Scientist: The target is the histone acetyltransferase Rv0428c-like SH3 domain-containing protein from Streptosporangiales: MSARFAARLVVSISGADVGQRISLRRRLPTGEYSDVVGVLESWSNKVLAVRRRDGELVEVPEEIMVAAKVVPPQPPPRRRPRRPEPEDG

The starting antibody Fv is: VH: QVQLVQSGAEVKKPGASVKVSCKASGYTSTSKDIHWVRQAPGQGLEWMGRINLKSGLTKYAPRLQDRVTMTRDTSTSTVYMELSSLRSEDTAVYYCARSKDEYLLAYWGQGTTVTVSS VL: DVVMTQSPLSLPVTLGQPASISCKSSQSLLDDDGDNALHWFQQRPGQSPRRLIYKASNRDSGVPDRFSGSGSGTDFTLKISRVEAEDVGVYYCMQLDEYPHTFGQGTRLEIK

Computed backbone of the complex, before any changes:
Amino acid sequence: MSARFAARLVVSISGADVGQRISLRRRLPTGEYSDVVGVLESWSNKVLAVRRRDGELVEVPEEIMVAAKVVPPQPPPRRRPRRPEPEDG
Amino acid sequence: QVQLVQSGAEVKKPGASVKVSCKASGYTSTSKDIHWVRQAPGQGLEWMGRINLKSGLTKYAPRLQDRVTMTRDTSTSTVYMELSSLRSEDTAVYYCARSKDEYLLAYWGQGTTVTVSS
Amino acid sequence: DVVMTQSPLSLPVTLGQPASISCKSSQSLLDDDGDNALHWFQQRPGQSPRRLIYKASNRDSGVPDRFSGSGSGTDFTLKISRVEAEDVGVYYCMQLDEYPHTFGQGTRLEIK
Repeated sequence: MSARFAARLVVSISGADVGQRISLRRRLPTGEYSDVVGVLESWSNKVLAVRRRDGELVEVPEEIMVAAKVVPPQPPPRRRPRRPEPEDG
Repeated sequence: QVQLVQSGAEVKKPGASVKVSCKASGYTSTSKDIHWVRQAPGQGLEWMGRINLKSGLTKYAPRLQDRVTMTRDTSTSTVYMELSSLRSEDTAVYYCARSKDEYLLAYWGQGTTVTVSS
Repeated sequence: DVVMTQSPLSLPVTLGQPASISCKSSQSLLDDDGDNALHWFQQRPGQSPRRLIYKASNRDSGVPDRFSGSGSGTDFTLKISRVEAEDVGVYYCMQLDEYPHTFGQGTRLEIK
């Protein structure tokens, strides 16, 4: 009886959120979770289309979506390449 | 299995327009993007833009956005790329390409040579 | 635009010997998922490009295991452990981190 205790796995988006940046968690066939972050480009025929930053369109069937939410607009991603700092032993 | 078949070679004058087609055959999904990439003679590859076959939504390279138009016909699984106000530097082989397994540009068309001669 | 810089631009190799191609980007290609948004392509003479490696290190299906990709952030390498005659062509890296997507200038691999 654990289904009602999965509150952090909540779908809090609807078709009105097309055009918004979302974070979507899907359950893969392996049983693992996979998160997809991007703009919800369409939602039709029980399939969400999420446009990742790399330009790839990821299609997610509703049946494997276990959580989703609108997230803030994409921040500037220009992290400078970081060299690992030496660790003093 | 999946094939992208493009229209034939074109010879154009400066100032004209060209429209290249790309037809997906075999098993295809109308929800996938088709990308356009060109290659001038002896040069590298330039991404021009993409169109989603299902929605018709486009994204163009900023350098070309004033001259390129991409359209699609879902009933024939065909996309079109039109480039206007042609210049000699637009002479290139034009490729269409699509993703496999959520990663871009796995399947490529055979290329369409466009020659712009003054 | 993200600038992709390949070296060398010309790579003559003796059959059976290893080859190594460098690709450097003007910004980190590490995406929100922790993957590097970089692909490698091979273009044989007279042919369309063929994807070899996606996300920096994953071989596409049907690509021989003598091809491998490595690197992260801004520095990436494509290696061929033993060059065969069919490997002749031009190799390109491509970034997919932002629009417009951009390619390296290409590395021409030839058998000497």

Colleague: All structures and outcomes here are computed predictions, and none has been tested by experiment.

Scientist: Numbering sequentially along each chain, with HC and LC marking the antibody's heavy and light chains, what does HC R50L do?

Colleague: HC Arg50 in CDR-H2 sits near the target's like-charged Arg51. The substitution is predicted to be harmful, so the starting design remains the current lead. No reliable pose emerges, leaving it unclear why removing an apparent repulsion hurts.

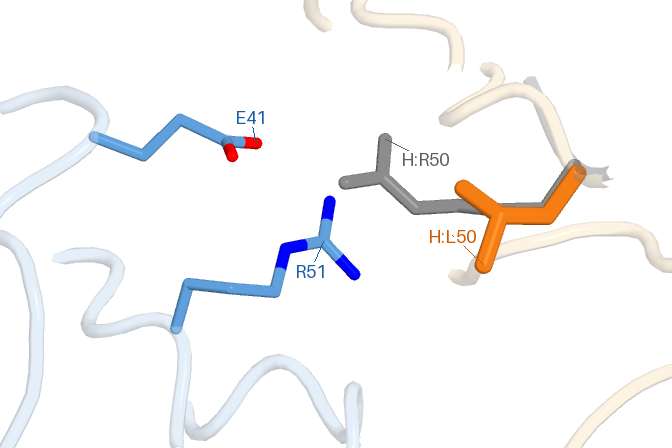
HC R50L near target Glu41 and Arg51, with the old side chain gray, the new one orange and target residues blue. The close-ups each come from a single predicted structure, whose polar contacts are dashed; the discussion ignores those that don't recur across predictions.

Scientist: What about HC L57H/LC D97E?

Colleague: HC Leu57 rests against target Glu41, and LC Asp97 in CDR-L3 forms a salt bridge with target Arg53. The pair comes out behind in the prediction. With no dependable structure, neither substitution can be singled out.

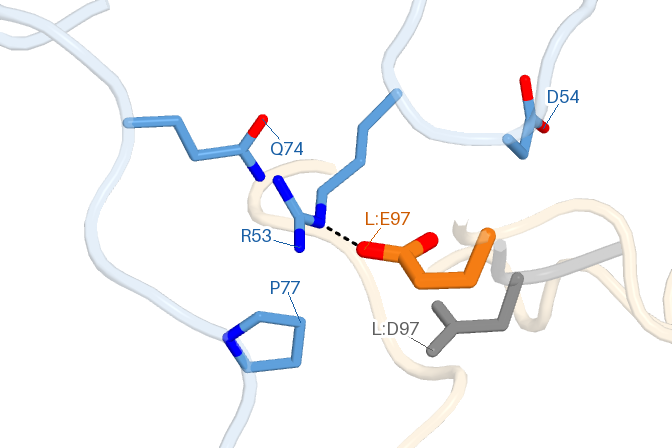
LC D97E with target Arg53, Asp54, Gln74 and Pro77.

Scientist: And HC R50M?

Colleague: This again replaces the arginine beside target Arg51, and the calculation disfavors it. The binding geometry is uncertain, but two hydrophobic replacements faring worse suggests that arginine's polar end matters.

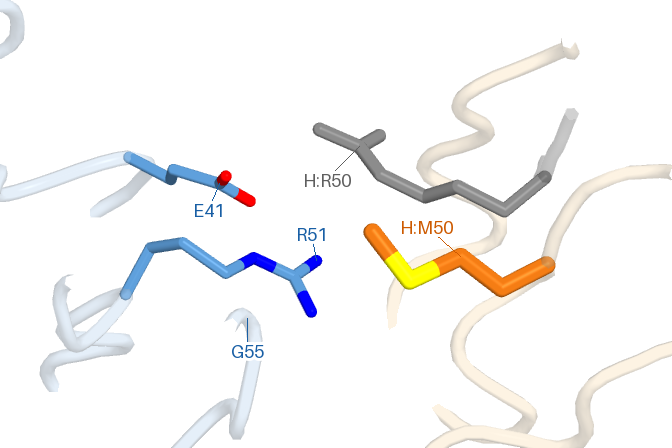
HC R50M with target Glu41, Arg51 and Gly55.

Scientist: How does LC D33Q fare?

Colleague: LC Asp33 in CDR-L1 has no consistent target contact. The substitution is predicted to be helpful and gives the new current lead. Glutamine packs against target Val37, perhaps because it reaches farther. Elsewhere, LC Ser26 gains a backbone hydrogen bond with target Arg80 and HC Leu104 meets target Asp54, while HC Leu57 leaves target Glu41.

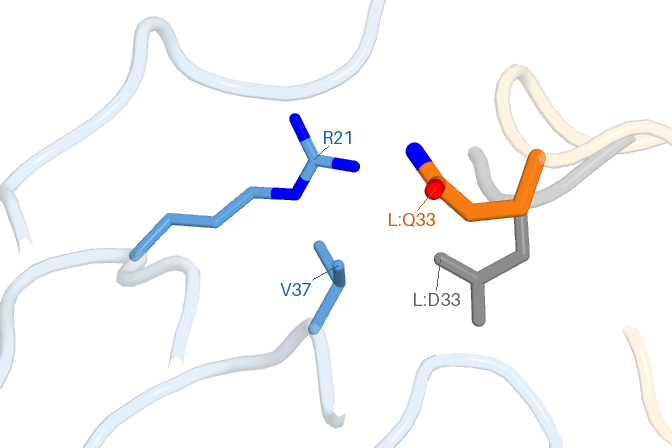
LC D33Q with target Arg21 and Val37.

Scientist: What happens with LC L96V?

Colleague: LC Leu96 in CDR-L3 lies against target Asp54. Valine comes out ahead in the prediction and is carried forward. It keeps that contact, while HC Glu102 gains a salt bridge with target Arg52 and HC Leu104 loses its packing against target Asp54 and Glu56. The smaller side chain may let neighboring loops settle differently.

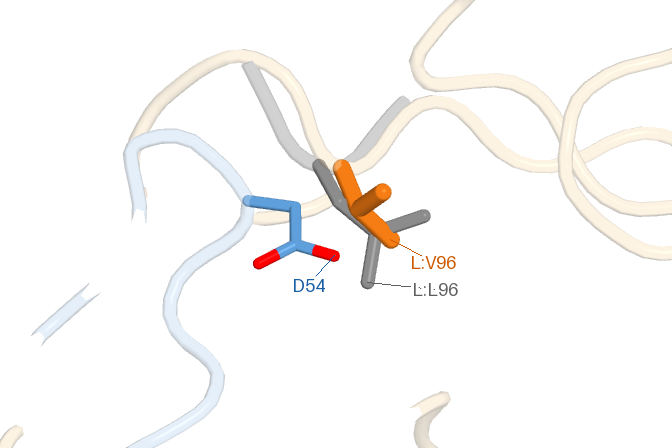
LC L96V beside target Asp54.

Scientist: And HC S31A/LC H101R?

Colleague: HC Ser31 in CDR-H1 hydrogen-bonds to target Glu56, and LC His101 in CDR-L3 grazes target Asp54. The pair is computed to be strongly unfavorable, with no trustworthy pose. Losing the hydroxyl or accommodating a long arginine could each be responsible.

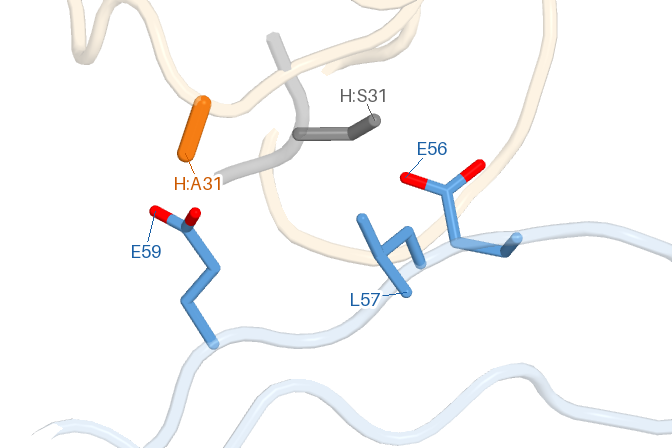
HC S31A with target Glu56, Leu57 and Glu59.

Scientist: What does HC Y103N do?

Colleague: HC Tyr103 in CDR-H3 packs against target Arg52. The substitution is predicted to be harmless but no improvement, so the current lead keeps tyrosine. Asparagine only brushes target Arg52, Asp54 and Glu56, and LC Lys55 ends up near the like-charged target Arg52. New packing of HC Glu102 and HC Leu104 against target Glu56 may compensate.

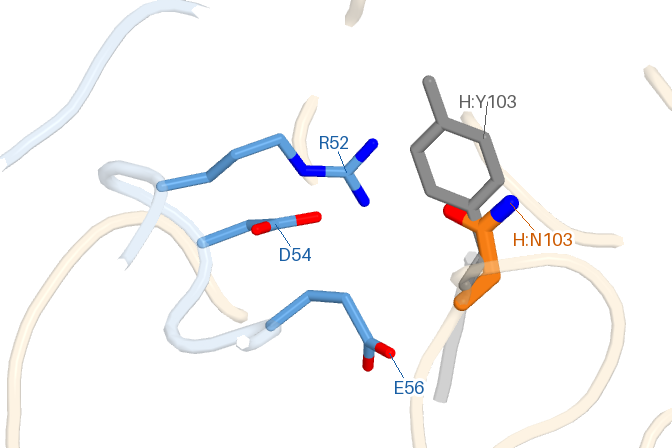
HC Y103N with target Arg52, Asp54 and Glu56.

Scientist: And its neighbor, with HC E102I?

Colleague: HC Glu102 forms salt bridges with target Arg26 and Arg52, makes a backbone hydrogen bond to the latter and touches target Val58. Isoleucine is heavily disfavored by the calculation. No convincing complex forms, plausibly because a hydrocarbon side chain cannot pair with those arginines.

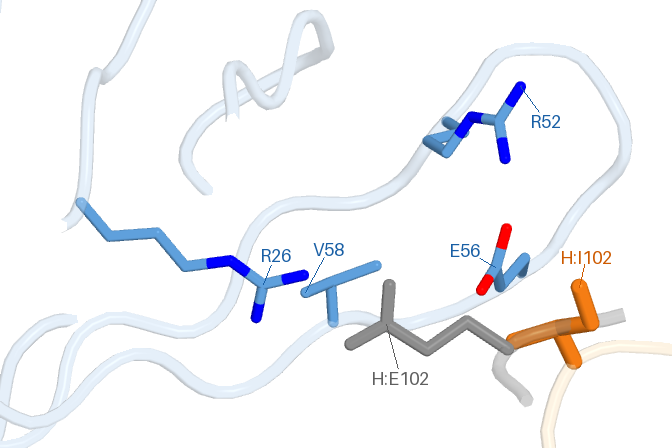
HC E102I with target Arg26, Arg52, Glu56 and Val58.

Scientist: What about HC L53G/HC Y103T?

Colleague: HC Leu53 in CDR-H2 has no lasting target contact, while HC Tyr103 leans on target Arg52. This trial comes out far behind in the prediction. Threonine skims target Glu56, HC Leu104 packs against target Gly55 and Glu56, and LC Lys55 again nears target Arg52. Since asparagine is tolerated at HC 103, glycine loosening CDR-H2 is plausible, though its effect is not isolated.

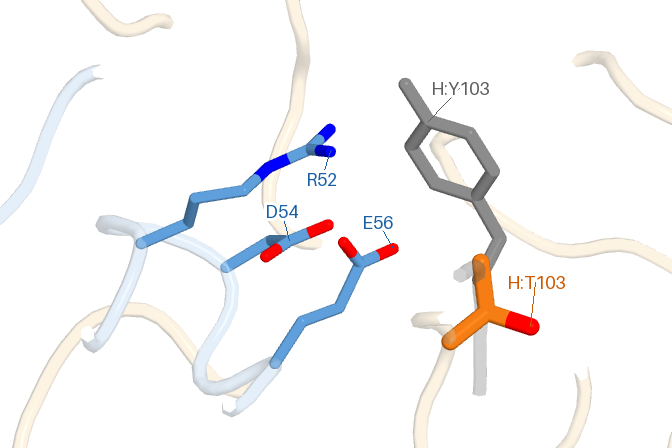
HC Y103T with target Arg52, Asp54 and Glu56.

Scientist: How does LC Q33E compare?

Colleague: LC Gln33 contacts target Val37. Glutamate comes out about level in the prediction, so glutamine stays. The contact survives, suggesting that reach matters more than charge here.

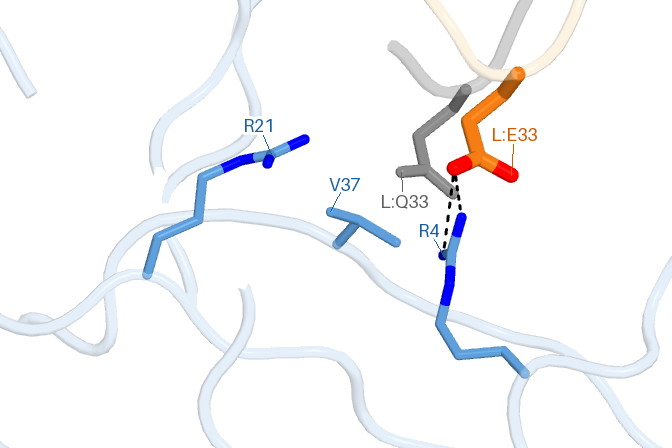
LC Q33E with target Arg4, Arg21 and Val37.

Scientist: And HC S31D?

Colleague: This replaces the serine that hydrogen-bonds to target Glu56, and it is computed to be unfavorable. Aspartate lies against target Glu59, probably trading a hydrogen bond for repulsion between negative charges.

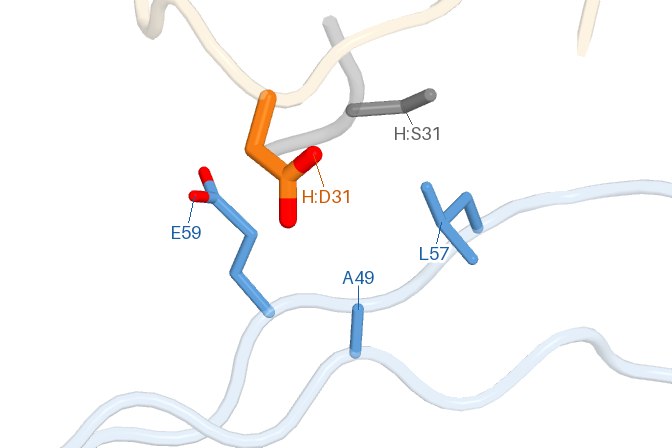
HC S31D with target Ala49, Leu57 and Glu59.

Scientist: What comes of HC S99R/LC S28V?

Colleague: HC Ser99 in CDR-H3 hydrogen-bonds to target Glu56, and LC Ser28 in CDR-L1 lightly touches target Pro77 and Arg78. The pair is predicted to be very harmful, and the antibody cannot be placed reliably. Arginine may be too large for the serine's space, but either substitution could contribute.

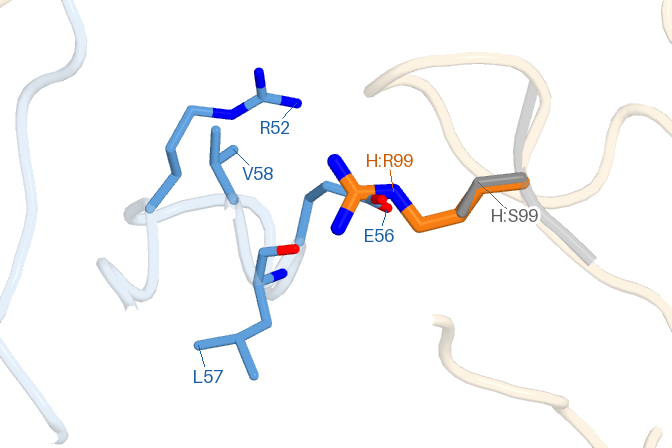
HC S99R with target Arg52, Glu56, Leu57 and Val58.

Scientist: What about HC D33Q?

Colleague: HC Asp33 in CDR-H1 forms a salt bridge with target Arg51. Glutamine is disfavored by the calculation. The antibody adopts a different pose, with the glutamine faintly contacting target Pro73, Glu87, Asp88 and Gly89. The salt bridge probably helps set the orientation.

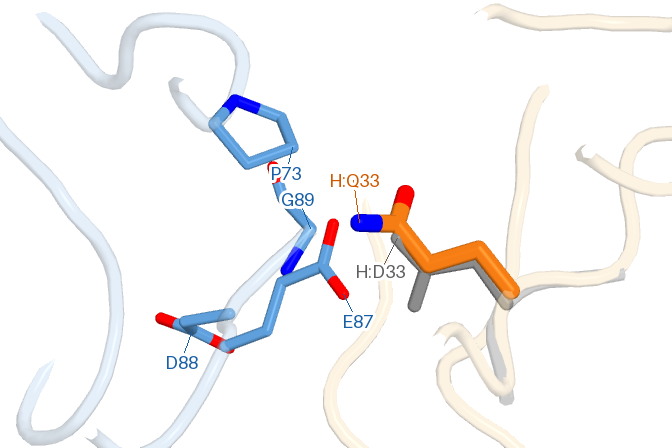
HC D33Q with target Pro73, Glu87, Asp88 and Gly89.

Scientist: And LC V96N?

Colleague: LC Val96 packs against target Asp54. Asparagine comes out behind in the prediction. It keeps the packing and hydrogen-bonds to that residue's backbone, while the pose shifts and HC Lys32 pairs with target Glu59. These additions may not repay the cost of stripping water from a polar amide.

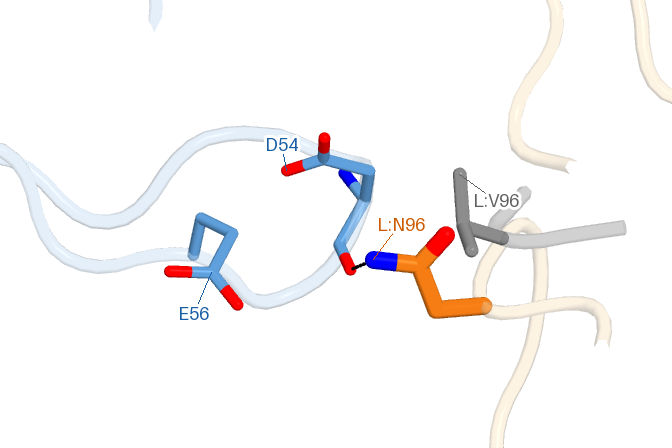
LC V96N with target Asp54 and Glu56.

Scientist: How does HC L57K/LC D97W fare?

Colleague: HC Leu57 now lacks a regular target contact, and LC Asp97 has its salt bridge with target Arg53. The pair is computed to be favorable and joins the current lead. Lysine just reaches target Glu41. Tryptophan makes a backbone hydrogen bond to target Arg53 and packs against target Arg53, Gln74 and Pro77. Its broad ring may outweigh the lost salt bridge, though the two substitutions cannot be credited separately.

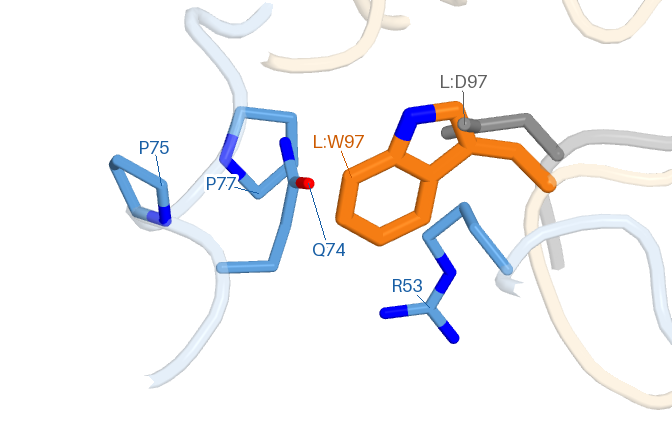
LC D97W with target Arg53, Gln74, Pro75 and Pro77.

Scientist: What does LC V96L do?

Colleague: It returns leucine to the spot where valine contacts target Asp54. The calculation favors it, and it is carried forward. That contact persists, HC Lys32 gains a salt bridge with target Glu56, HC Leu104 packs against the same glutamate, and LC Asp31 meets target Arg53. The earlier preference for valine is reversed, perhaps because the surroundings now include LC Trp97, although the local contact does not explain it.

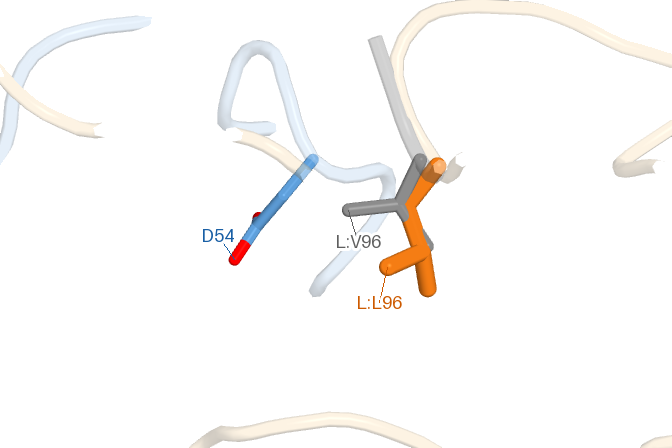
LC V96L beside target Asp54.

Scientist: And HC N52V?

Colleague: HC Asn52 in CDR-H2 has only a glancing contact with target Leu57. Valine is predicted to be very harmful. It packs against that leucine, and HC Lys32 and HC Lys54 gain contact with target Glu59, so the contacts do not account for the drop.

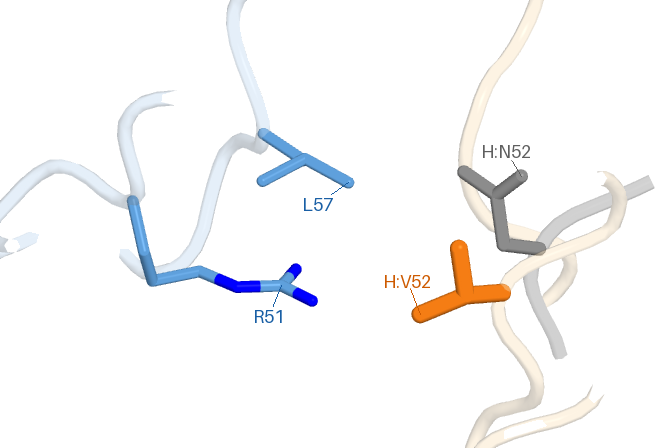
HC N52V with target Arg51 and Leu57.

Scientist: Which design is best overall?

Colleague: The one carrying HC L57K/LC D33Q/LC D97W, with leucine back at LC 96. It comes out far ahead of the start in the prediction, with a confidently modelled interface: VH: QVQLVQSGAEVKKPGASVKVSCKASGYTSTSKDIHWVRQAPGQGLEWMGRINLKSGKTKYAPRLQDRVTMTRDTSTSTVYMELSSLRSEDTAVYYCARSKDEYLLAYWGQGTTVTVSS VL: DVVMTQSPLSLPVTLGQPASISCKSSQSLLDDQGDNALHWFQQRPGQSPRRLIYKASNRDSGVPDRFSGSGSGTDFTLKISRVEAEDVGVYYCMQLWEYPHTFGQGTRLEIK

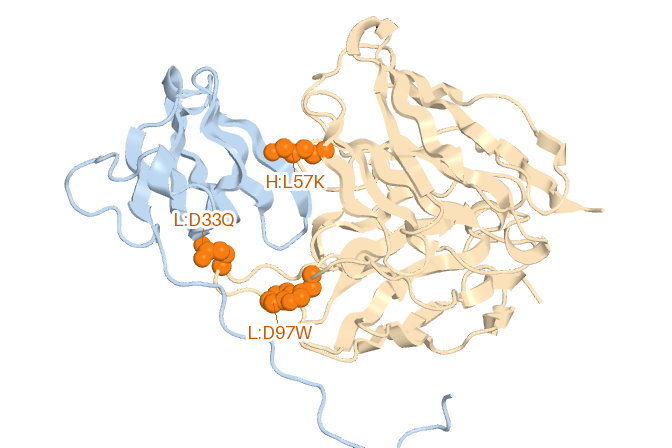
The final complex, with the target pale blue, the antibody pale orange and side chains that differ from the start as orange spheres.

Scientist: What does this target want from a binder?

Colleague: The predictions favor acidic side chains facing the arginines on its strands: HC Asp33 at target Arg51, HC Glu102 at target Arg26 and LC Asp32 at target Arg21. Around target Glu56 and Glu59, they favor small polar residues at HC 31 and HC 99, alongside lysines at HC 32 and HC 54.

On the light chain, they favor the reach of glutamine or glutamate at LC 33 and an aliphatic residue at LC 96. Tryptophan at LC 97, seen only together with HC Lys57, covers the target's loops, while LC Ser26 and LC Ser28 make backbone hydrogen bonds with target Arg80 and Arg78. HC 103 tolerates asparagine.

The predictions argue against removing the acids at HC 33 or HC 102, adding one at HC 31, or putting asparagine at LC 96. They also disfavor hydrophobic replacements for HC Arg50 and HC Asn52, even though their contacts make both look expendable.